# Replacing residues in a minibinder against a DUF985 protein

## The starting design

The starting design is an 89-residue minibinder with three helices. Its target is a DUF985 domain-containing protein from Actinomycetota, and the sequence shown may be a single domain of it.

Target sequence: MANLGDLTAAQVIDRLGLEYLNGEGVWIKLIWRSNAGNAIFAMLTRDDYSALHRLMEDELWTHVAGSSIDMLLLHPGGRSETTRIGPGLDDSAYALVPAGSWQGSSTGGDWALVTCALAPPFSGLELADGSTDLTAWHHSAARISELIRG

Starting binder sequence: SRRERIEDMLTQLFFIFQAMVKLRKKIKMKLYGGLGPVPEEALEAFDRLQKTYSAALHEAKKRDPDEERVRRLISIAQSLVKKVQKLTA

This is the structural model for those sequences.
């Protein structure tokens, strides 16, 4: 029996019933939602990325299958950091995105699948756009450009 | 290297983008906040700036970007930033 890692992106999308989230650029499926929190599947593909956005809630990313993800975090006060989430020994199996930090992600492989869990539950996201002042994170300038729609 | 050249162009595009954020705020404050006039020429130049920036960013992010085209578009966008800055001073 094949496993998820053996499938193409299209086959994973079809099998899991993932739907494209316009604006951010990931494929998602709600797993669960209650007053305590929520969780989704989220899939990135090579030809797209999770555009830079900010949440009101802490979000825990956990790698499920596929390639590694390169995540950029832009924290309040101007600190930025990069983390790689993935299946390799040098990868982190997870990343915690604090509420209020900008986040953006991409994969260098064909696709990458995670779960994203929030507590408290999702209440909306803010996409970086033409009004978003990102000057504090100028040290990550090139990577930011990779993760914004323009 | 090619990677380094692309990263440099993306860095330049970041700073153009941030200049556009500042200019958008200034234009809004003048038009809707009553803090002075905005010449039609400034609005036209800002529109061209947005289009030029978007074209440069899109090309730079392709798998095999036309680096000369990106360089030309960045140069044009940088000139437009300065033009809008002068017209909205």
């Amino acid at each position: 029996m094949a496993n998820l890692g053996d499938l193409t992106a299209a086959q994973v999308i079809d099998r899991l019933g993932l739907e494209y989230l316009n604006g951010e650029g990931v494929w998602i499926k709600l797993i669960w939602r209650s007053n305590a929190g929520n969780a989704i599947f989220a899939m990135l593909t090579r030809d797209d990325y999770s555009a830079l956005h900010r949440l009101m809630e802490d979000e825990l990313w956990t790698h499920v299958a596929g390639s590694s993800i390169d995540m950029l975090l832009l924290h309040p006060g101007g600190r930025s950091e990069t983390t790689r989430i993935g299946p390799g020994l040098d990868d982190s199996a997870y990343a915690l995105v604090p509420a209020g930090s900008w986040q953006g992600s991409s994969t260098g492989g064909d696709w990458a699948l995670v779960t994203c869990a929030l507590a408290p539950p999702f209440s909306g996201l803010e996409l970086a756009d033409g009004s978003t002042d990102l000057t504090a994170w100028h040290h990550s300038a090139a990577r930011i450009s990779e993760l914004i729609r323009g | 290297s090619r990677r380094e050249r692309i990263e440099d162009m993306l860095t330049q595009l970041f700073f153009i983008f941030q200049a556009m954020v500042k200019l958008r705020k200034k234009i809004k404050m003048k038009l809707y906040g009553g803090l002075g006039p905005v010449p039609e020429e400034a609005l036209e130049a800002f529109d061209r700036l947005q289009k030029t920036y978007s074209a440069a960013l899109h090309e730079a992010k392709k798998r095999d970007p036309d680096e000369e085209r990106v360089r030309r578009l960045i140069s044009i966008a940088q000139s437009l930033v300065k033009k809008v800055q002068k017209l909205t001073a």

The binder lies against the target's C-terminal stretch, where a short helix spanning Ala141 to Leu147 is flanked by loops. Binder helix 1, from Leu10 to Arg24, runs across that helix and the preceding loop. From binder helix 2, Tyr53, Leu57 and Lys61 meet the target's helix and tail, with Lys61 also reaching target Tyr49.

All structures and binding outcomes here come from computation, not experiment. Each trial makes a replacement in the template, the best design so far, and is judged against it.

## Trial 1: K61W

Lys61, on binder helix 2, packs against target Tyr49 and Glu146. It hydrogen-bonds to Tyr49 and to the backbone of Ser145, Glu146 and Ile148. The complex with the K61W variant is predicted to be much weaker than the template's.

No reliable binding arrangement emerges. Backbone carbonyls at the end of a helix welcome lysine's charged amino group, and a bulky tryptophan probably cannot reproduce that network. The starting design remains the template.

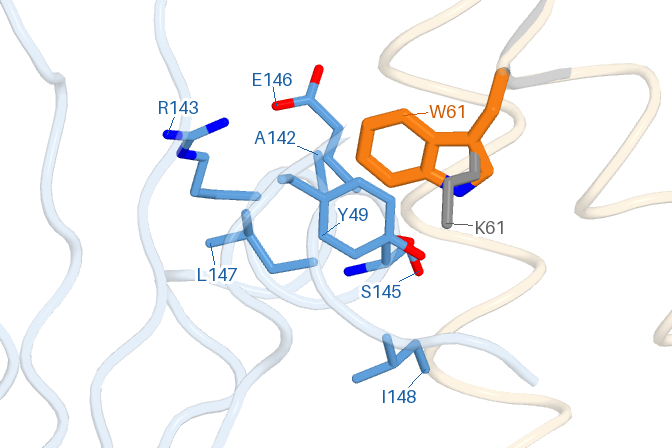
K61W laid onto the template's pose near target Tyr49, Ser145, Glu146 and Ile148, with the old side chain gray, the new one orange and target residues blue. The close-ups each come from a single predicted structure, whose polar contacts are dashed; the text counts only contacts that most of the models share.

## Trial 2: R24H

Arg24, on binder helix 1, hydrogen-bonds to the backbone of target Gly130. The binder bearing R24H is predicted to engage the target far less tightly than the template does.

Its position on the target becomes uncertain. Histidine is shorter and mostly uncharged, so it may fail to reach the loop's backbone. Arg24 stays.

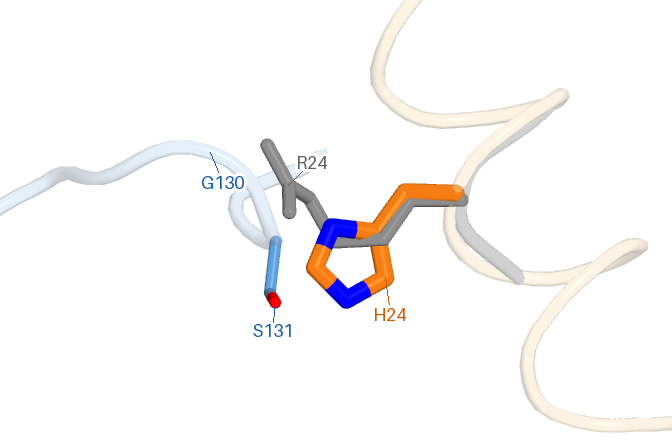
R24H laid onto the template's pose beside target Gly130 and Ser131.

## Trial 3: R24F

The same arginine, with its hydrogen bond to target Gly130, now becomes phenylalanine. Predicted binding with R24F worsens sharply.

Again the variant cannot be placed with confidence. Phenylalanine's side chain donates no hydrogen bonds, and the two results suggest that this position needs a long, flexible donor. The template is unchanged.

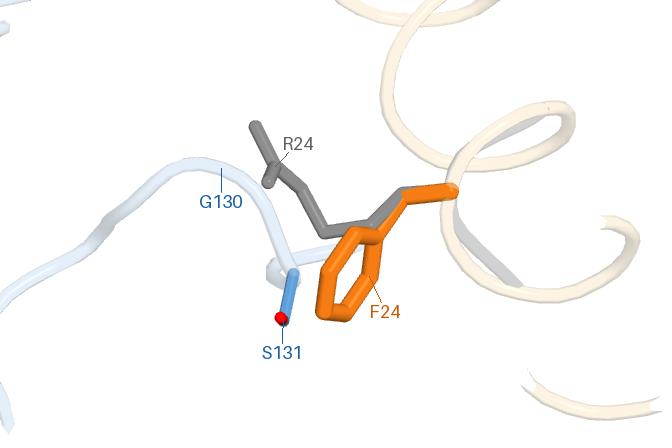
R24F laid onto the template's pose beside target Gly130 and Ser131.

## Trial 4: R3D

Arg3, near the start of binder helix 1, makes no lasting contact with the target. The complex with the R3D variant is predicted to be about as tight as the template's.

Aspartate makes no lasting contact either, which probably explains why reversing the charge matters so little. The replacement is not kept.

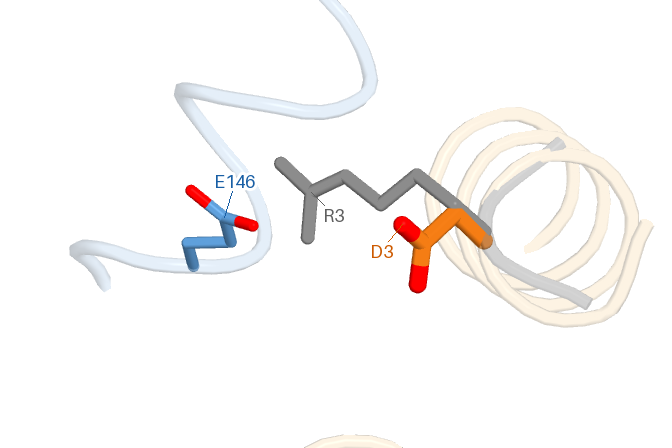
R3D, with target Glu146 nearby.

## Trial 5: F15Y

Phe15, on binder helix 1, rests against target His138. The binder bearing F15Y is expected to engage the target about as tightly as the template does.

Tyrosine keeps the His138 contact. The shared ring seems to do the work, with the hydroxyl adding no evident interaction. Phe15 stays.

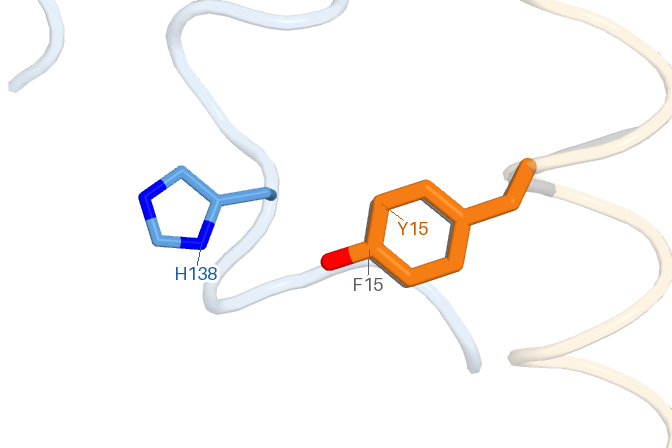
F15Y beside target His138.

## Trial 6: F14I

Phe14, on binder helix 1, nestles among target Leu134, His138, Ala141 and Ile144, while its backbone hydrogen-bonds to Ser145. Predicted binding with F14I worsens greatly.

The variant finds no dependable placement. Isoleucine is hydrophobic too, but it is smaller and branches near the backbone, so it probably cannot fill the space as a flat ring does. Phe14 is retained.

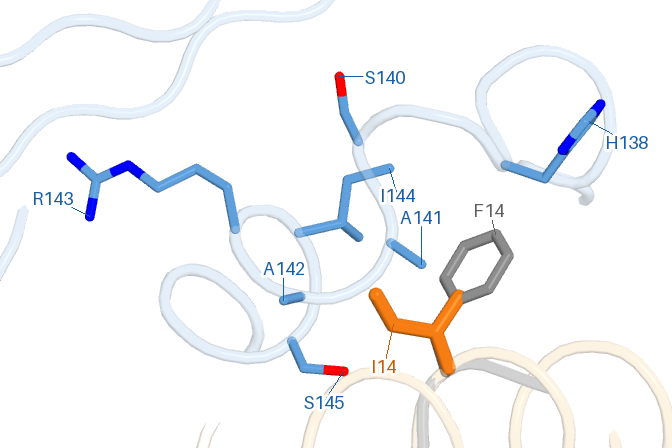
F14I laid onto the template's pose near target His138, Ala141, Ile144 and Ser145.

## Trial 7: F17R

Phe17, on binder helix 1, packs against target Asp129, Gly130 and Ile148. The complex with the F17R variant is predicted to be tighter than the template's.

Arginine still touches Ile148 and adds hydrogen bonds to the backbone of Asp129, Thr132 and Gly150. Linking the target's loop and tail in this way plausibly outweighs two losses: the bond from binder Phe14 to Ser145, and the contact of binder Val21 with Ser131. The F17R variant becomes the template.

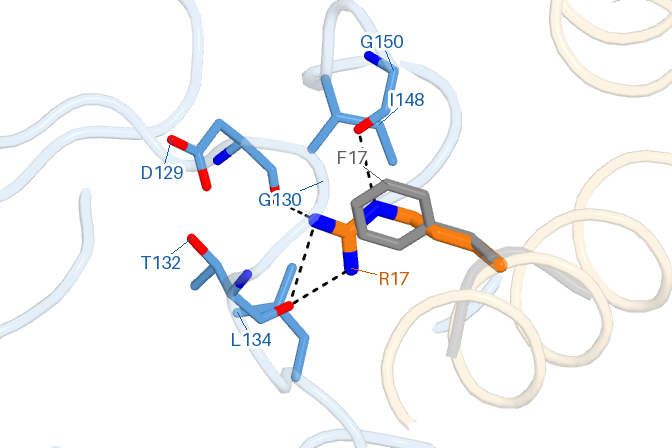
F17R among target Asp129, Gly130, Thr132, Ile148 and Gly150.

## Trial 8: T88I

Thr88, on binder helix 3, has no steady contact with the target. The binder bearing T88I is predicted to engage the target about as tightly as the template does.

Isoleucine is equally remote, so its extra hydrophobic surface presumably has nothing on the target to cover. Thr88 stays.

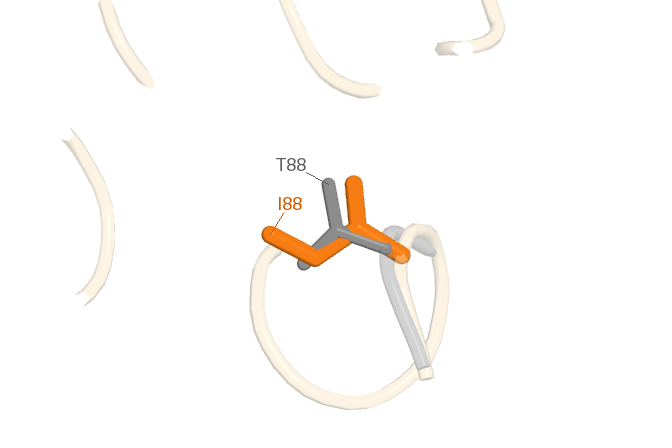
T88I, with no target residue close enough to draw.

## Trial 9: K62R

Lys62 lies in the binder loop after helix 2 and makes no persistent target contact. Predicted binding with K62R holds roughly steady.

Arginine preserves the charge and likewise finds no partner, so the interface probably sees little difference. The template keeps Lys62.

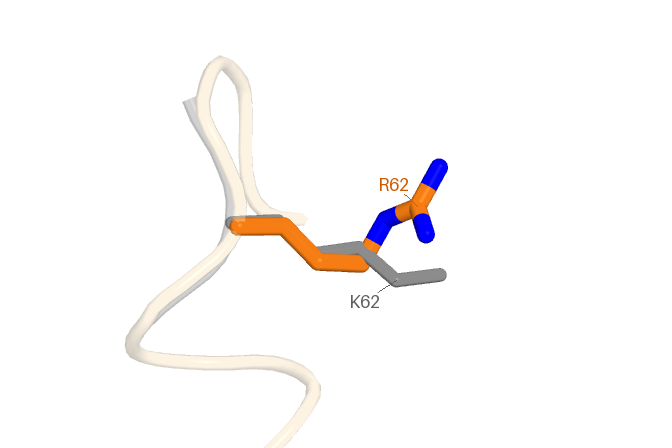
K62R, with no target residue within drawing range.

## Trial 10: M9F

Met9, on binder helix 1, does not consistently touch the target. The complex with the M9F variant is expected to be about as tight as the template's.

The new ring gains no contact. Although it is next in sequence to the interface residue Leu10, adjacent side chains on a helix point in different directions. Met9 stays.

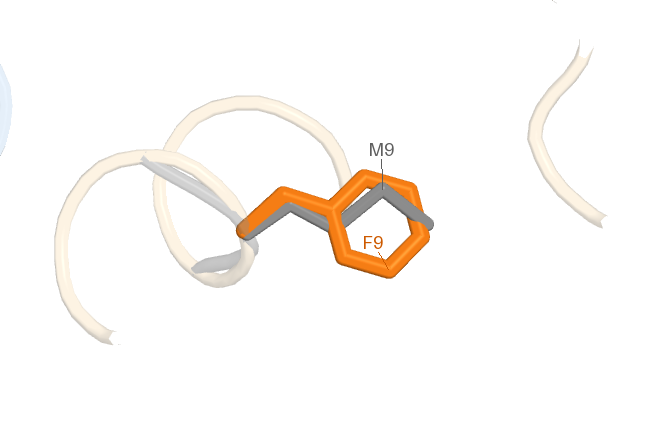
M9F, with no target residue near enough to show.

## Trial 11: R17S

Binder Arg17 touches target Ile148 and hydrogen-bonds to the backbone of Asp129, Thr132 and Gly150. The binder bearing R17S is predicted to engage the target much less tightly than the template does.

Serine makes no stable contact, the binder shifts, and its Gln18 loses a hydrogen bond to target Asp133. So small a side chain may leave this part of the interface unsupported. Arg17 is retained.

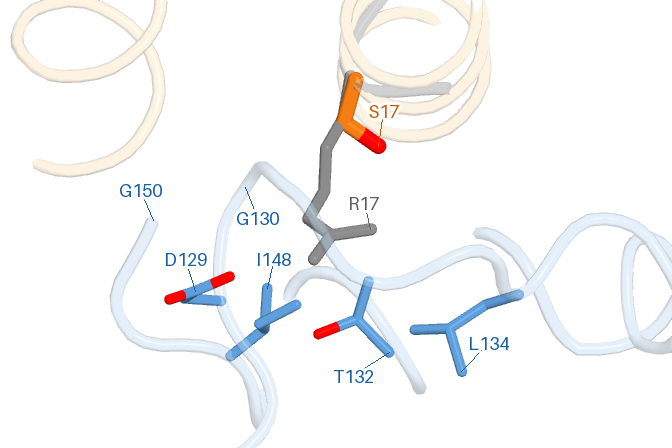
R17S near target Asp129, Thr132, Ile148 and Gly150.

## Trial 12: Y53L

Tyr53, on binder helix 2, lies against the target's last residue, Gly150. Predicted binding with Y53L worsens substantially.

Leucine loses that contact. Binder Lys61 also stops packing against target Tyr49 and loses its bond to the Glu146 backbone. The larger ring may therefore help seat helix 2 as well as cover the target's tail. Tyr53 stays.

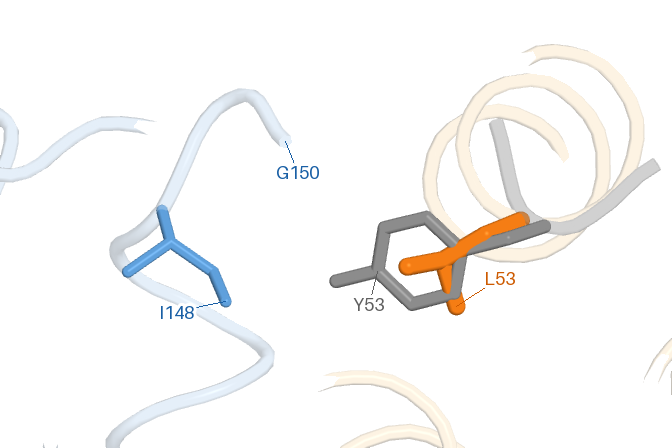
Y53L near target Ile148 and Gly150.

## Trial 13: Y32N

Tyr32, on binder helix 1, makes no lasting contact with the target. The complex with the Y32N variant is predicted to be much tighter than the template's.

Asparagine makes none either, so the contacts do not explain the gain. An effect on the binder's own conformation is possible but unproven. The template now carries F17R+Y32N.

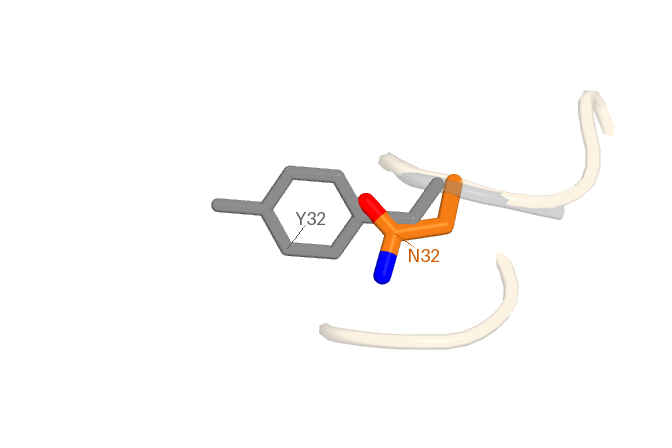
Y32N, with no target residue close enough to draw.

## Trial 14: R17N

Binder Arg17, still touching target Ile148 and bonded to the backbone of Asp129, Thr132 and Gly150, now becomes asparagine. The binder bearing R17N is predicted to engage the target about as tightly as the template does.

Asparagine only grazes Ile148, and binder Val21 loses its contact with Asp133. However, the backbone of binder Phe14 regains its bond to Ser145, and binder Gln18 gains bonds to the backbone of Thr132 and Thr135. These may compensate for arginine's lost network. Serine was tried before Y32N was present, so the two small residues are not strictly comparable. Arg17 stays.

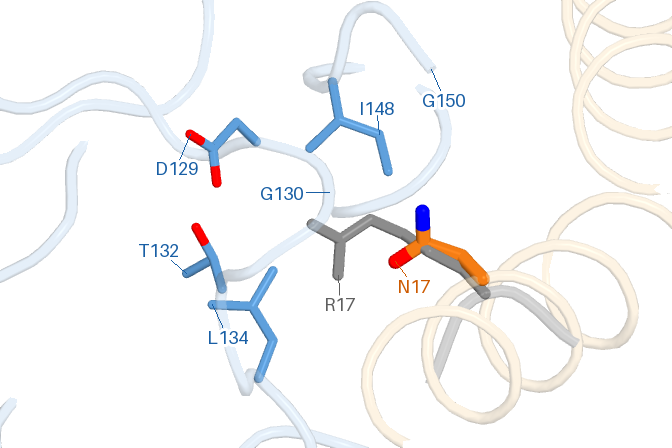
R17N near target Asp129, Thr132, Ile148 and Gly150.

## Trial 15: F14M

Binder Phe14 sits against target Leu134, His138, Ala141 and Ile144. Predicted binding with F14M worsens sharply.

No trustworthy arrangement of the complex is found. Since flexible methionine fares as poorly as branched isoleucine, the site appears to need the ring's size and shape as well as its hydrophobicity. Phe14 remains.

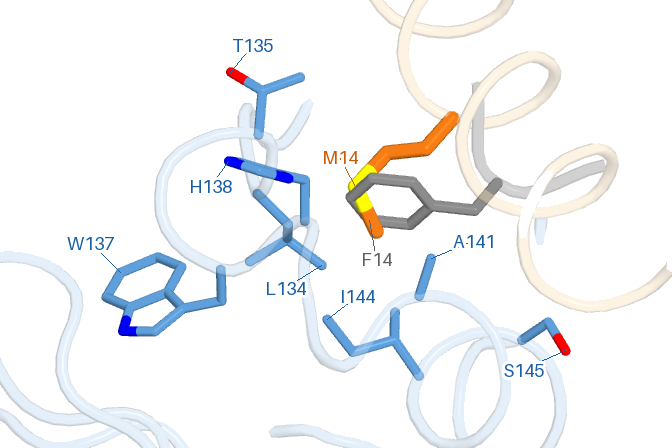
F14M near target Leu134, His138, Ala141 and Ile144.

## Trial 16: R17E

Binder Arg17, with its Ile148 contact and its bonds to the target's loop and tail, now becomes glutamate. The complex with the R17E variant is predicted to be far weaker than the template's.

Glutamate brings a negative charge close to target Asp129, and binder Val21 loses contact with Asp133. Repulsion probably compounds the loss of hydrogen bonds, since a carboxylate cannot donate to backbone carbonyls. The template keeps Arg17.

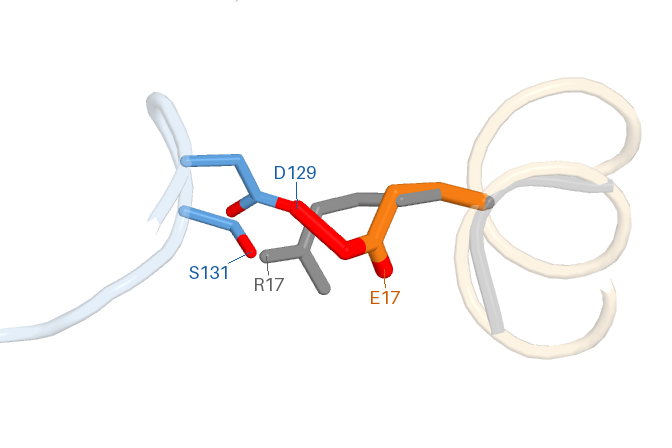
R17E near target Asp129 and Ser131, with the old binder laid onto the new pose.

## Trial 17: R63Q

Arg63, in the binder loop after helix 2, lies near the similarly charged target Arg46. Its salt bridge to target Asp47 in the starting design is not seen in the current template. The binder bearing R63Q is expected to engage the target about as tightly as the template does.

Glutamine removes the like-charge pairing but forms no steady contact. Any repulsion at this edge was probably minor. Arg63 stays.

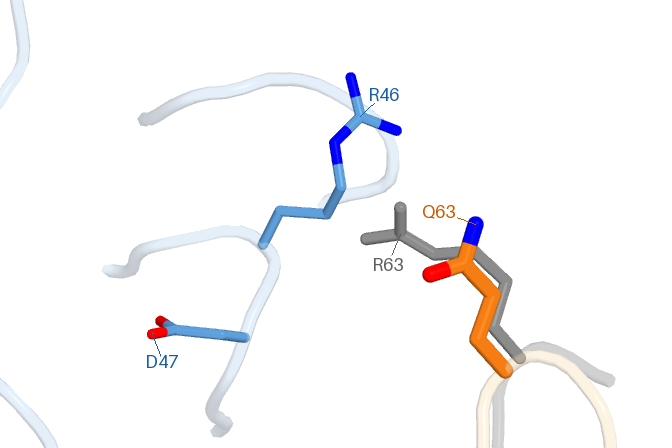
R63Q near target Arg46 and Asp47.

## The final design

The best design carries F17R+Y32N. Its interface is modelled with confidence, and it is predicted to bind far more tightly than the starting design.

Final binder sequence: SRRERIEDMLTQLFFIRQAMVKLRKKIKMKLNGGLGPVPEEALEAFDRLQKTYSAALHEAKKRDPDEERVRRLISIAQSLVKKVQKLTA

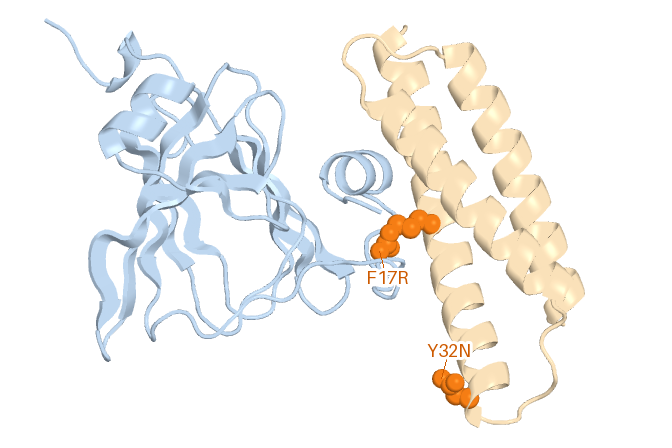
The whole final complex, with the target pale blue, the binder pale orange and the side chains changed by F17R+Y32N shown as orange spheres.

## What this target wants from a binder

The predictions favor a hydrophobic anchor surrounded by side chains that bond to the target's exposed backbone. The anchor is binder Phe14, set against target Leu134, His138, Ala141 and Ile144. Tyr53 covers the target's tail, while position 15 accepts either phenylalanine or tyrosine against His138. Binder Leu10, Thr11, Gln18, Val21 and Leu57 complete the interface, though none was varied.

Long, positively charged donors are favored at three binder positions: Lys61 at the end of the target's helix, Arg24 at Gly130, and Arg17 between loop and tail. Position 17 has some latitude, since asparagine is predicted to do about as well, apparently helped by its neighbors.

The computed results argue against isoleucine or methionine at 14, serine or glutamate at 17, histidine or phenylalanine at 24, leucine at 53 and tryptophan at 61. The replacements tried at 3, 9, 62, 63 and 88 make little predicted difference. Asparagine is strongly favored over tyrosine at 32 for reasons the contacts do not reveal, so positions outside the interface also deserve testing.